# Tuning a nanobody against a DUF3247 protein

The target, a DUF3247 family protein from Luteimonas: MTRRAQRVCVEPGAIDRMTGLLPLLDEEAHVRVTLEDGRRISGVVLVKPGLQTFLDAAGNEGVNAVVKLDDVDGSGEARSYWLDTFVEVTRYAGTGTDDRIG

The starting nanobody (VHH), the binder: QVQLQESGGGLVQAGGSLRLSCAASGSTLSKSSNGWYRQAPGKEREFVAAIYISGYILYADSVKGRFTISRDNAKNTVYLQMNSLKPEDTAVYYCAVADRRTGRWSYWGQGTQVTVSS

A model of the two together, with the target as the first chain:
């Protein structure tokens, strides 16, 4: 089954932005993300995202990635985001203390 | 002024190989993204392969495993090794180089014809 996305990327700026952000999105990382629409969100990365090939609705081939974040302020419900919508990512210390974090 | 010159195209039988070259002047290829596109008559130009600034390499699914993009920084030249060629690969192949300020494929060569006969 071919993977589908609303948007796919091959333009250098989009690819370079996405590849520059991936090292900040390690599993269990606490991140603050600025989205292209200006929203800022905070969350914990649930699984390390990776660039994958997708087809858009017109059949154009390109890359994107699905980023799953657990909402820091929510009930623990995970939300999925497309990496191409991320403008900025910063890592931060969590709001709680847990000395068992490896 | 950025100038790109493709070479290495030609007529080849299906199953054969060709290596395309794109020599650049006025831009250092290792400091920008470099790519290959192709356009067959009556069709839209389509992405083939790229080396991005980060070092990430992307191939279109239709060419994966058959085509290899590479770069020789000393010669400021990007290559496309095309193996196991099929008639469907017949097209004019264009070299492209990104403009770092816009993040777009901004500089293009004149193209080199690749014709694969069955």
């Amino acid at each position: 089954m071919t993977r589908r996305a609303q948007r796919v990327c091959v333009e250098p700026g989009a690819i370079d932005r996405m590849t520059g952000l991936l090292p900040l999105l390690d599993e269990e990382a606490h991140v603050r993300v600025t989205l292209e629409d200006g929203r800022r969100i905070s969350g914990v990365v649930l699984v390390k995202p990776g660039l994958q090939t997708f087809l858009d609705a017109a059949g154009n081939e390109g890359v994107n990635a699905v980023v799953k974040l657990d909402d820091v302020d929510g009930s623990g419900e995970a939300r999925s985001y497309w990496l191409d919508t991320f403008v900025e990512v910063t890592r931060y210390a969590g709001t709680g203390t847990d000395d068992r974090i490896g | 002024q950025v100038q790109l010159q493709e070479s290495g195209g030609g007529l080849v039988q299906a199953g054969g190989s060709l290596r395309l070259s794109c020599a650049a002047s006025g831009s250092t290829l290792s400091k920008s993204s470099n790519g290959w596109y192709r356009q067959a008559p009556g069709k839209e130009r389509e992405f083939v392969a790229a080396i991005y600034i980060s070092g990430y390499i992307l191939y279109a699914d239709s060419v994966k495993g058959r085509f290899t993009i590479s770069r020789d920084n000393a010669k400021n030249t990007v290559y496309l090794q095309m193996n196991s060629l099929k008639p469907e690969d017949t097209a004019v192949y264009y070299c492209a180089v990104a403009d770092r300020r816009t993040g777009r494929w901004s500089y293009w060569g004149q193209g080199t014809q690749v014709t694969v006969s069955s």

The site on the target combines a helix (P12, G13, I15, D16, T19), strand residues (Q52, T53, E61, V63) and loop residues (R3, V10, E11, L51). The binder meets it with its CDR loops and some framework. Numbering is sequential along each chain, with no antibody scheme applied.

All structures and binding changes here are a model's predictions, not experimental observations. Each round alters the running best, which is initially the starting nanobody.

## The loops around target P12

Q: Round 1 changes binder Y to N at position 52. This CDR2 tyrosine hydrogen-bonds to the backbone of target V10 and packs against V10, P12 and I15. What happens?

A: Predicted affinity decreases sharply, and the change is dropped. The model finds no reliable binding arrangement. Small, polar asparagine probably cannot cover the nonpolar patch that the ring spans.

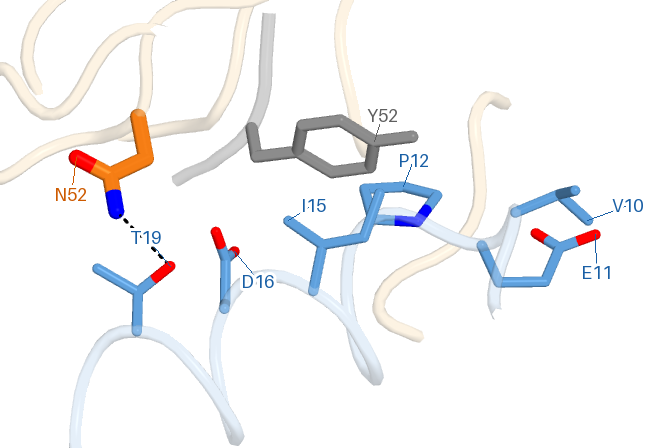
Y to N at binder position 52 near target V10, P12 and I15, with the old side chain gray, the new one orange and target residues blue. Only one of the repeated predictions is pictured each time, with dashes for its possible hydrogen bonds; the text follows the consensus of the predictions, so the two can differ.

Q: Round 2 changes binder G to F at position 103, in CDR3. The glycine makes a backbone-to-backbone hydrogen bond with target G13. How does a ring fare here?

A: The variant is far less likely to bind, by the model, and is discarded. Its placement is uncertain. Two glycines let backbones approach closely, so a bulky side chain plausibly obstructs that approach or distorts the loop.

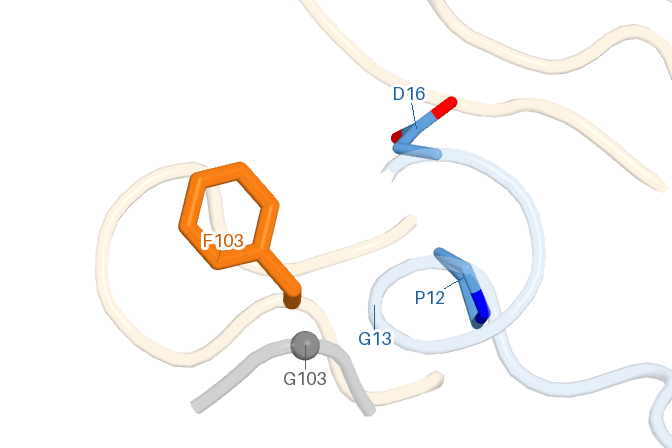
G to F at binder position 103, beside target P12, G13 and D16.

Q: Round 3 changes binder S to Q at position 33, Y to F at 52 and Y to E at 59. S33, in CDR1, rests against target P12, Y52 contacts target V10, P12 and I15, and Y59 only grazes target E61. What is the effect?

A: The set is predicted to be very damaging and is not kept. No dependable complex emerges. Crowding at P12, the lost tyrosine hydroxyl and a new negative charge near E61 are all possible causes that this round cannot separate.

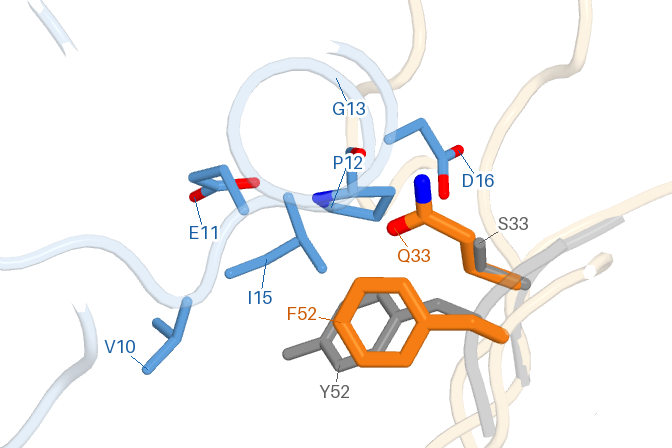
Y to F at binder position 52 and S to Q at 33, overlaid on the earlier pose near target V10, P12 and I15.

Q: Round 4 changes binder Y to H at positions 52 and 56, and Y to S at 59. Y52 covers the target's V10 patch, Y56 lies against target T19 and L51, and Y59 brushes target E61. What does the model say?

A: Predicted affinity decreases steeply, so the start remains the running best. The model cannot settle on a pose. Histidine is smaller and more polar than tyrosine and may cover both patches poorly, though no single change can be blamed.

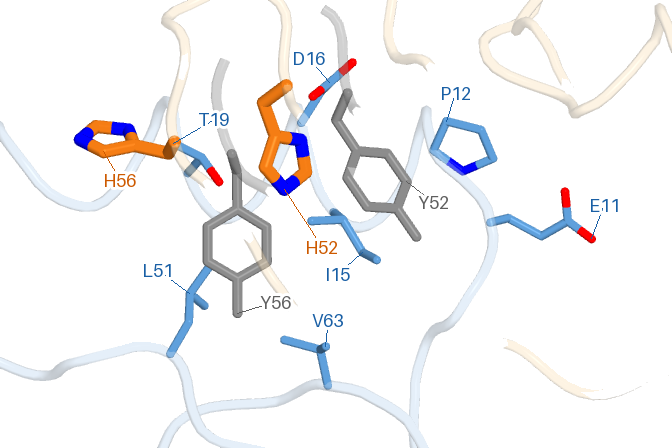
Y to H at binder positions 52 and 56, with target P12, I15, T19 and L51.

Q: Round 5 changes binder A to L at position 98, where the CDR3 alanine packs against target P12. What does a larger nonpolar side chain do?

A: It is predicted to be highly damaging and is left behind. No trustworthy pose remains. Binder S33, Y52 and W105 also surround P12, so there is probably room for little more than a methyl group.

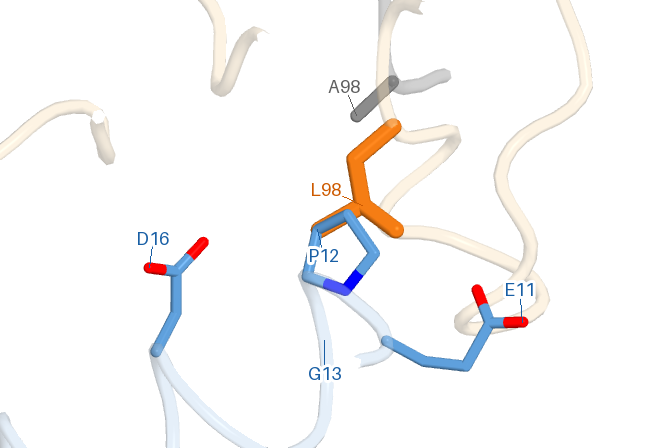
A to L at binder position 98, overlaid on the earlier pose beside target E11, P12 and G13.

Q: Round 6 changes binder S to D at position 33, Y to R at 52 and G to L at 103. The original residues touch target P12, the V10 patch and G13, respectively. How does this combination do?

A: By the model, it is much less likely to bind, and it is set aside. The complex is poorly defined. Two charges arrive at a nonpolar surface and bulk replaces the glycine, any of which could be responsible.

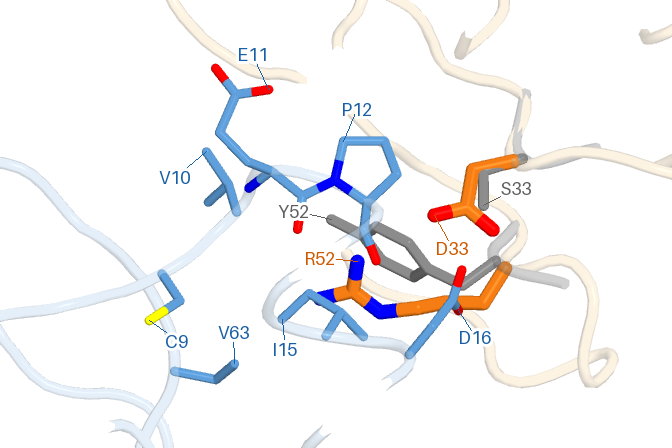
Y to R at binder position 52 and S to D at 33, overlaid on the earlier pose near target V10, P12 and I15.

Q: Round 7 changes binder S to D at position 33, R to I at 104 and W to R at 105. S33 and W105 pack against target P12, W105's backbone hydrogen-bonds to target E11, and R104 skims both target residues. What follows?

A: A large decrease in predicted affinity follows, and none of the changes is retained. The binder has no reliable placement. Flanking proline with charges in place of serine and a broad aromatic ring seems unfavorable, but the individual effects are unknown.

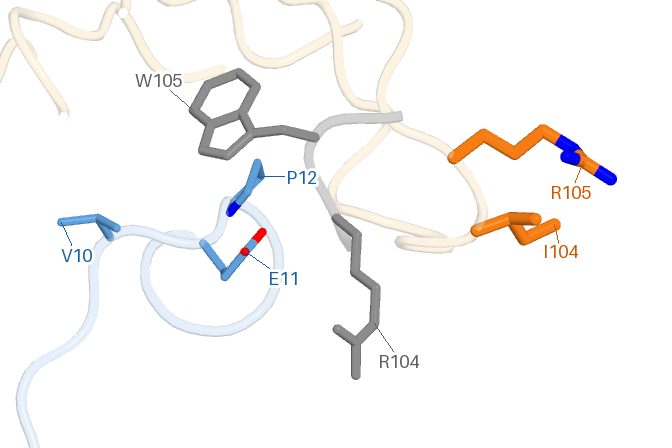
W to R at binder position 105 and R to I at 104, overlaid on the earlier pose with target V10, E11 and P12.

## The CDR2 flank near target L51 and V63

Q: Round 8 changes binder L to D at position 58. The leucine sits against target V63. How does aspartate compare?

A: Aspartate is predicted to be severely damaging and is not adopted. The model yields no convincing complex. A carboxylate is probably costly against nonpolar V63, especially with the target's acidic E61 nearby.

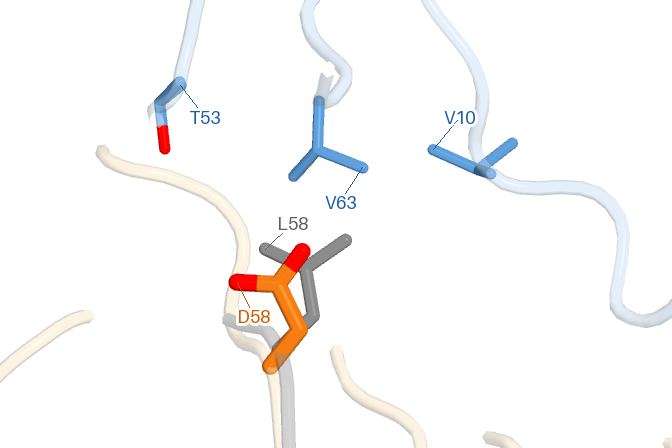
L to D at binder position 58, near target V10, T53 and V63.

Q: Round 9 changes binder Y to H at position 56, this time alone. The tyrosine packs against target T19 and L51. What is the result?

A: Predicted affinity decreases, and tyrosine stays. Histidine hardly reaches either residue. Elsewhere, binder F47 loses target V10, and binder D61 loses its packing and backbone hydrogen bond with target E61. The shorter ring appears to support this edge less well, perhaps letting the binder shift.

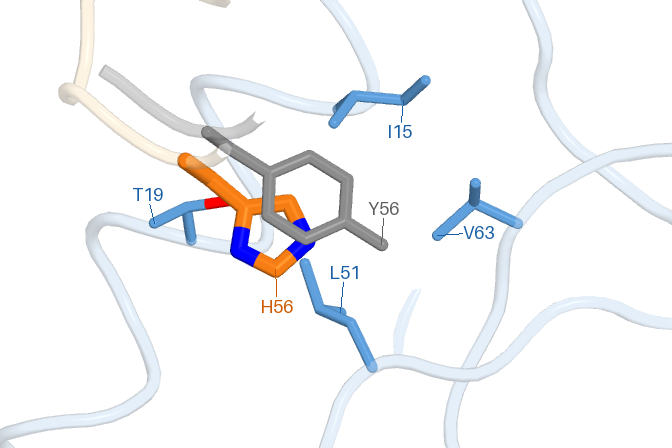
Y to H at binder position 56, among target I15, T19, L51 and V63.

Q: Round 10 changes binder Y to L at position 52, Y to I at 56 and L to W at 58. These positions contact the target's V10 patch, T19 and L51, and V63, respectively. Are nonpolar side chains interchangeable here?

A: This arrangement is far less likely to bind, by the model, and is abandoned. No clear pose is found. Shape presumably matters as well as hydrophobicity, although the three changes cannot be judged separately.

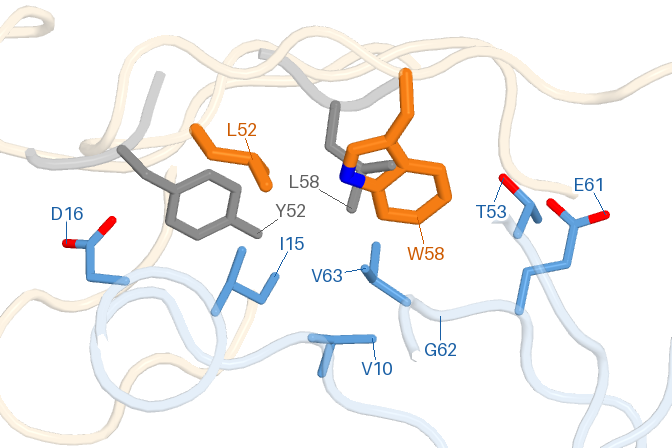
Y to L at binder position 52 and L to W at 58, near target V10, I15, T53 and V63.

Q: Round 11 changes binder L to P at position 58, Y to N at 59 and R to P at 100. L58 packs against target V63, Y59 grazes target E61, and R100 has no lasting target contact. Where does this lead?

A: Predicted affinity increases, and all three changes enter the running best. P58 and N59 lightly touch target T53, N59 still brushes target E61, and P100 makes no consistent contact. Binder D61 gains a salt bridge with target R3, though binder K64 also comes near that like charge. Binder F47 and Y52 lose their contacts with target V10.

The salt bridge or stiffening by proline may help, but no change earns individual credit. Leucine is evidently dispensable at 58 in this combination, suggesting that charge was the trouble in round 8.

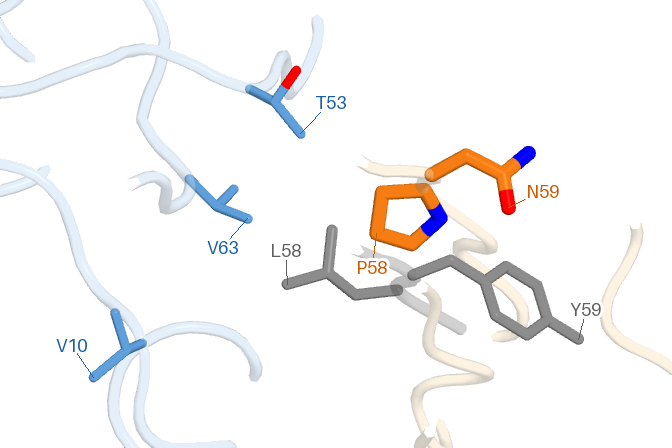
L to P at binder position 58 and Y to N at 59, with target V10, T53 and V63.

## Along the target helix and its neighbors

Q: Round 12 changes binder I to S at position 53. In the running best, this CDR2 isoleucine makes only slight contact with target D16. How does serine fare?

A: The change is predicted to be advantageous and is carried forward. Serine also touches D16 only lightly, but binder F47 and Y52 regain their packing against target V10, and Y52 recovers its hydrogen bond. A small polar residue may suit the neighboring aspartate and let the loop settle.

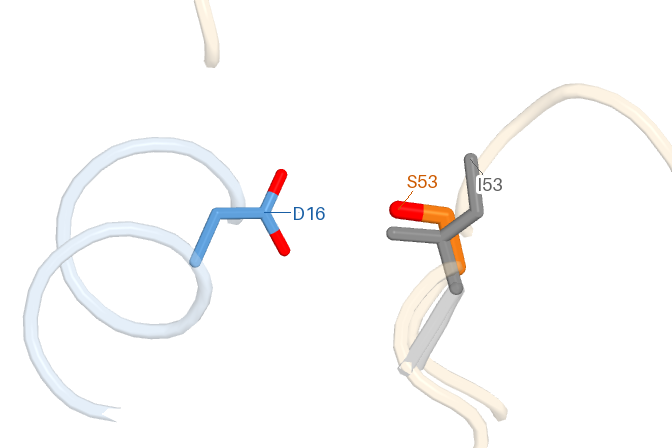
I to S at binder position 53, next to target D16.

Q: Round 13 changes binder S to D at position 33, Y to L at 52 and R to L at 104. S33 contacts target P12, Y52 covers target V10, P12 and I15, and R104 now packs against target E11. What happens?

A: Predicted affinity decreases greatly, leaving the running best as it is. The model gives no dependable pose. The set removes a ring from the nonpolar patch, puts an acid by P12 and takes a positive charge away from E11, and each could contribute.

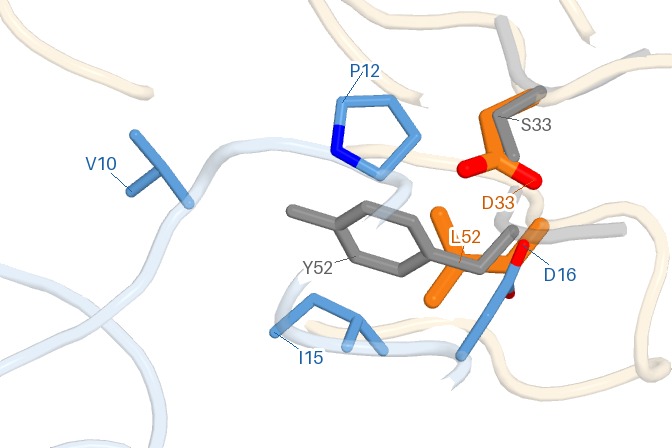
Y to L at binder position 52 and S to D at 33, overlaid on the earlier pose near target V10, P12, I15 and D16.

Q: Round 14 changes binder Y to L at position 56. The tyrosine now lies against target L51 and V63. Can leucine do the same job?

A: The variant is less likely to bind, by the model, and is not kept. Leucine holds on to L51 but loses V63. Together with the histidine result, this suggests that the position needs tyrosine's reach and broad face.

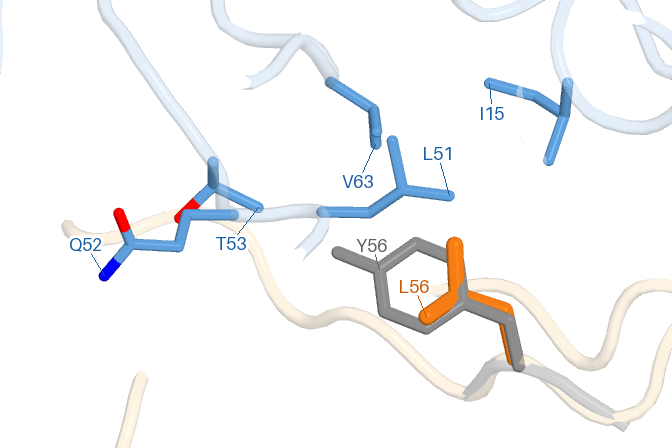
Y to L at binder position 56, near target I15, L51 and V63.

Q: Round 15 changes binder A to W at position 98, where alanine still packs against target P12. What does an aromatic ring bring?

A: It is predicted to be very damaging, so alanine stays. No reliable complex is modelled. Tryptophan often stacks well on proline, but here, like leucine, it probably overfills a tight space.

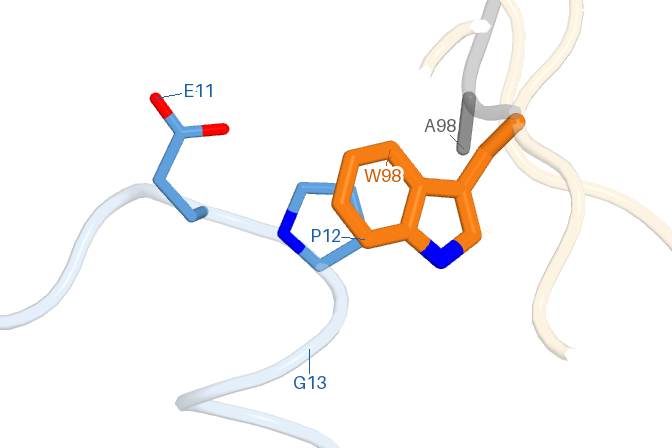
A to W at binder position 98, beside target E11, P12 and G13.

Q: Round 16 changes binder S to A at position 54. The serine, which hydrogen-bonded to target T19 in the starting design, now simply packs against it. What does removing the hydroxyl do?

A: Predicted affinity increases, and this variant becomes the running best. Alanine packs against target D16 and T19, and its backbone hydrogen-bonds to D16, while binder F47 loses target V10. A methyl group may fit the helix better than a hydroxyl without a target partner.

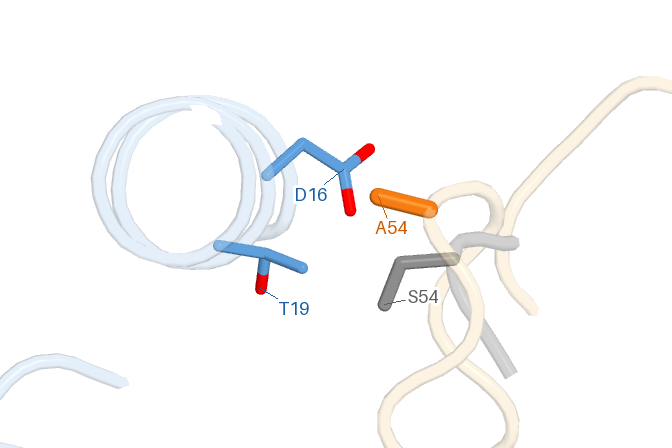
S to A at binder position 54, with target D16 and T19.

## The assembled interface

The best design overall comes from round 16: QVQLQESGGGLVQAGGSLRLSCAASGSTLSKSSNGWYRQAPGKEREFVAAIYSAGYIPNADSVKGRFTISRDNAKNTVYLQMNSLKPEDTAVYYCAVADPRTGRWSYWGQGTQVTVSS

It carries S53, A54, P58, N59 and P100. By the model, it is far more likely to bind than the start, and its interface is predicted with confidence.

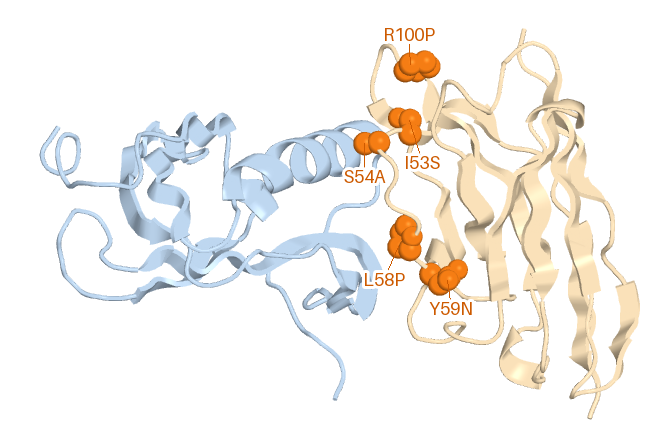
The whole final complex, with the target pale blue, the binder pale orange and side chains that differ from the start as orange spheres.

## What this target wants

The predictions favor a close fit around target P12, with small residues at binder positions 33 and 98 and aromatic rings at 52 and 105. Binder Y52 also covers target I15 and hydrogen-bonds to the backbone of target V10, while binder G103 pairs with the backbone of target G13. Single changes support keeping Y52, A98 and G103. The case for S33 and W105 rests on contacts and combined changes.

Along the helix, the model prefers small residues at binder positions 53 and 54, both of which hydrogen-bond to target D16 in the final complex. Tyrosine suits position 56, spanning target I15, L51 and V63 and hydrogen-bonding to the L51 backbone. At the edge, binder D61 pairs with target R3, a contact that appears with P58, N59 and P100 as a group.

The predictions argue against bulk at binder positions 98 and 103, an acid at 58, and smaller replacements for the tyrosines at 52 and 56.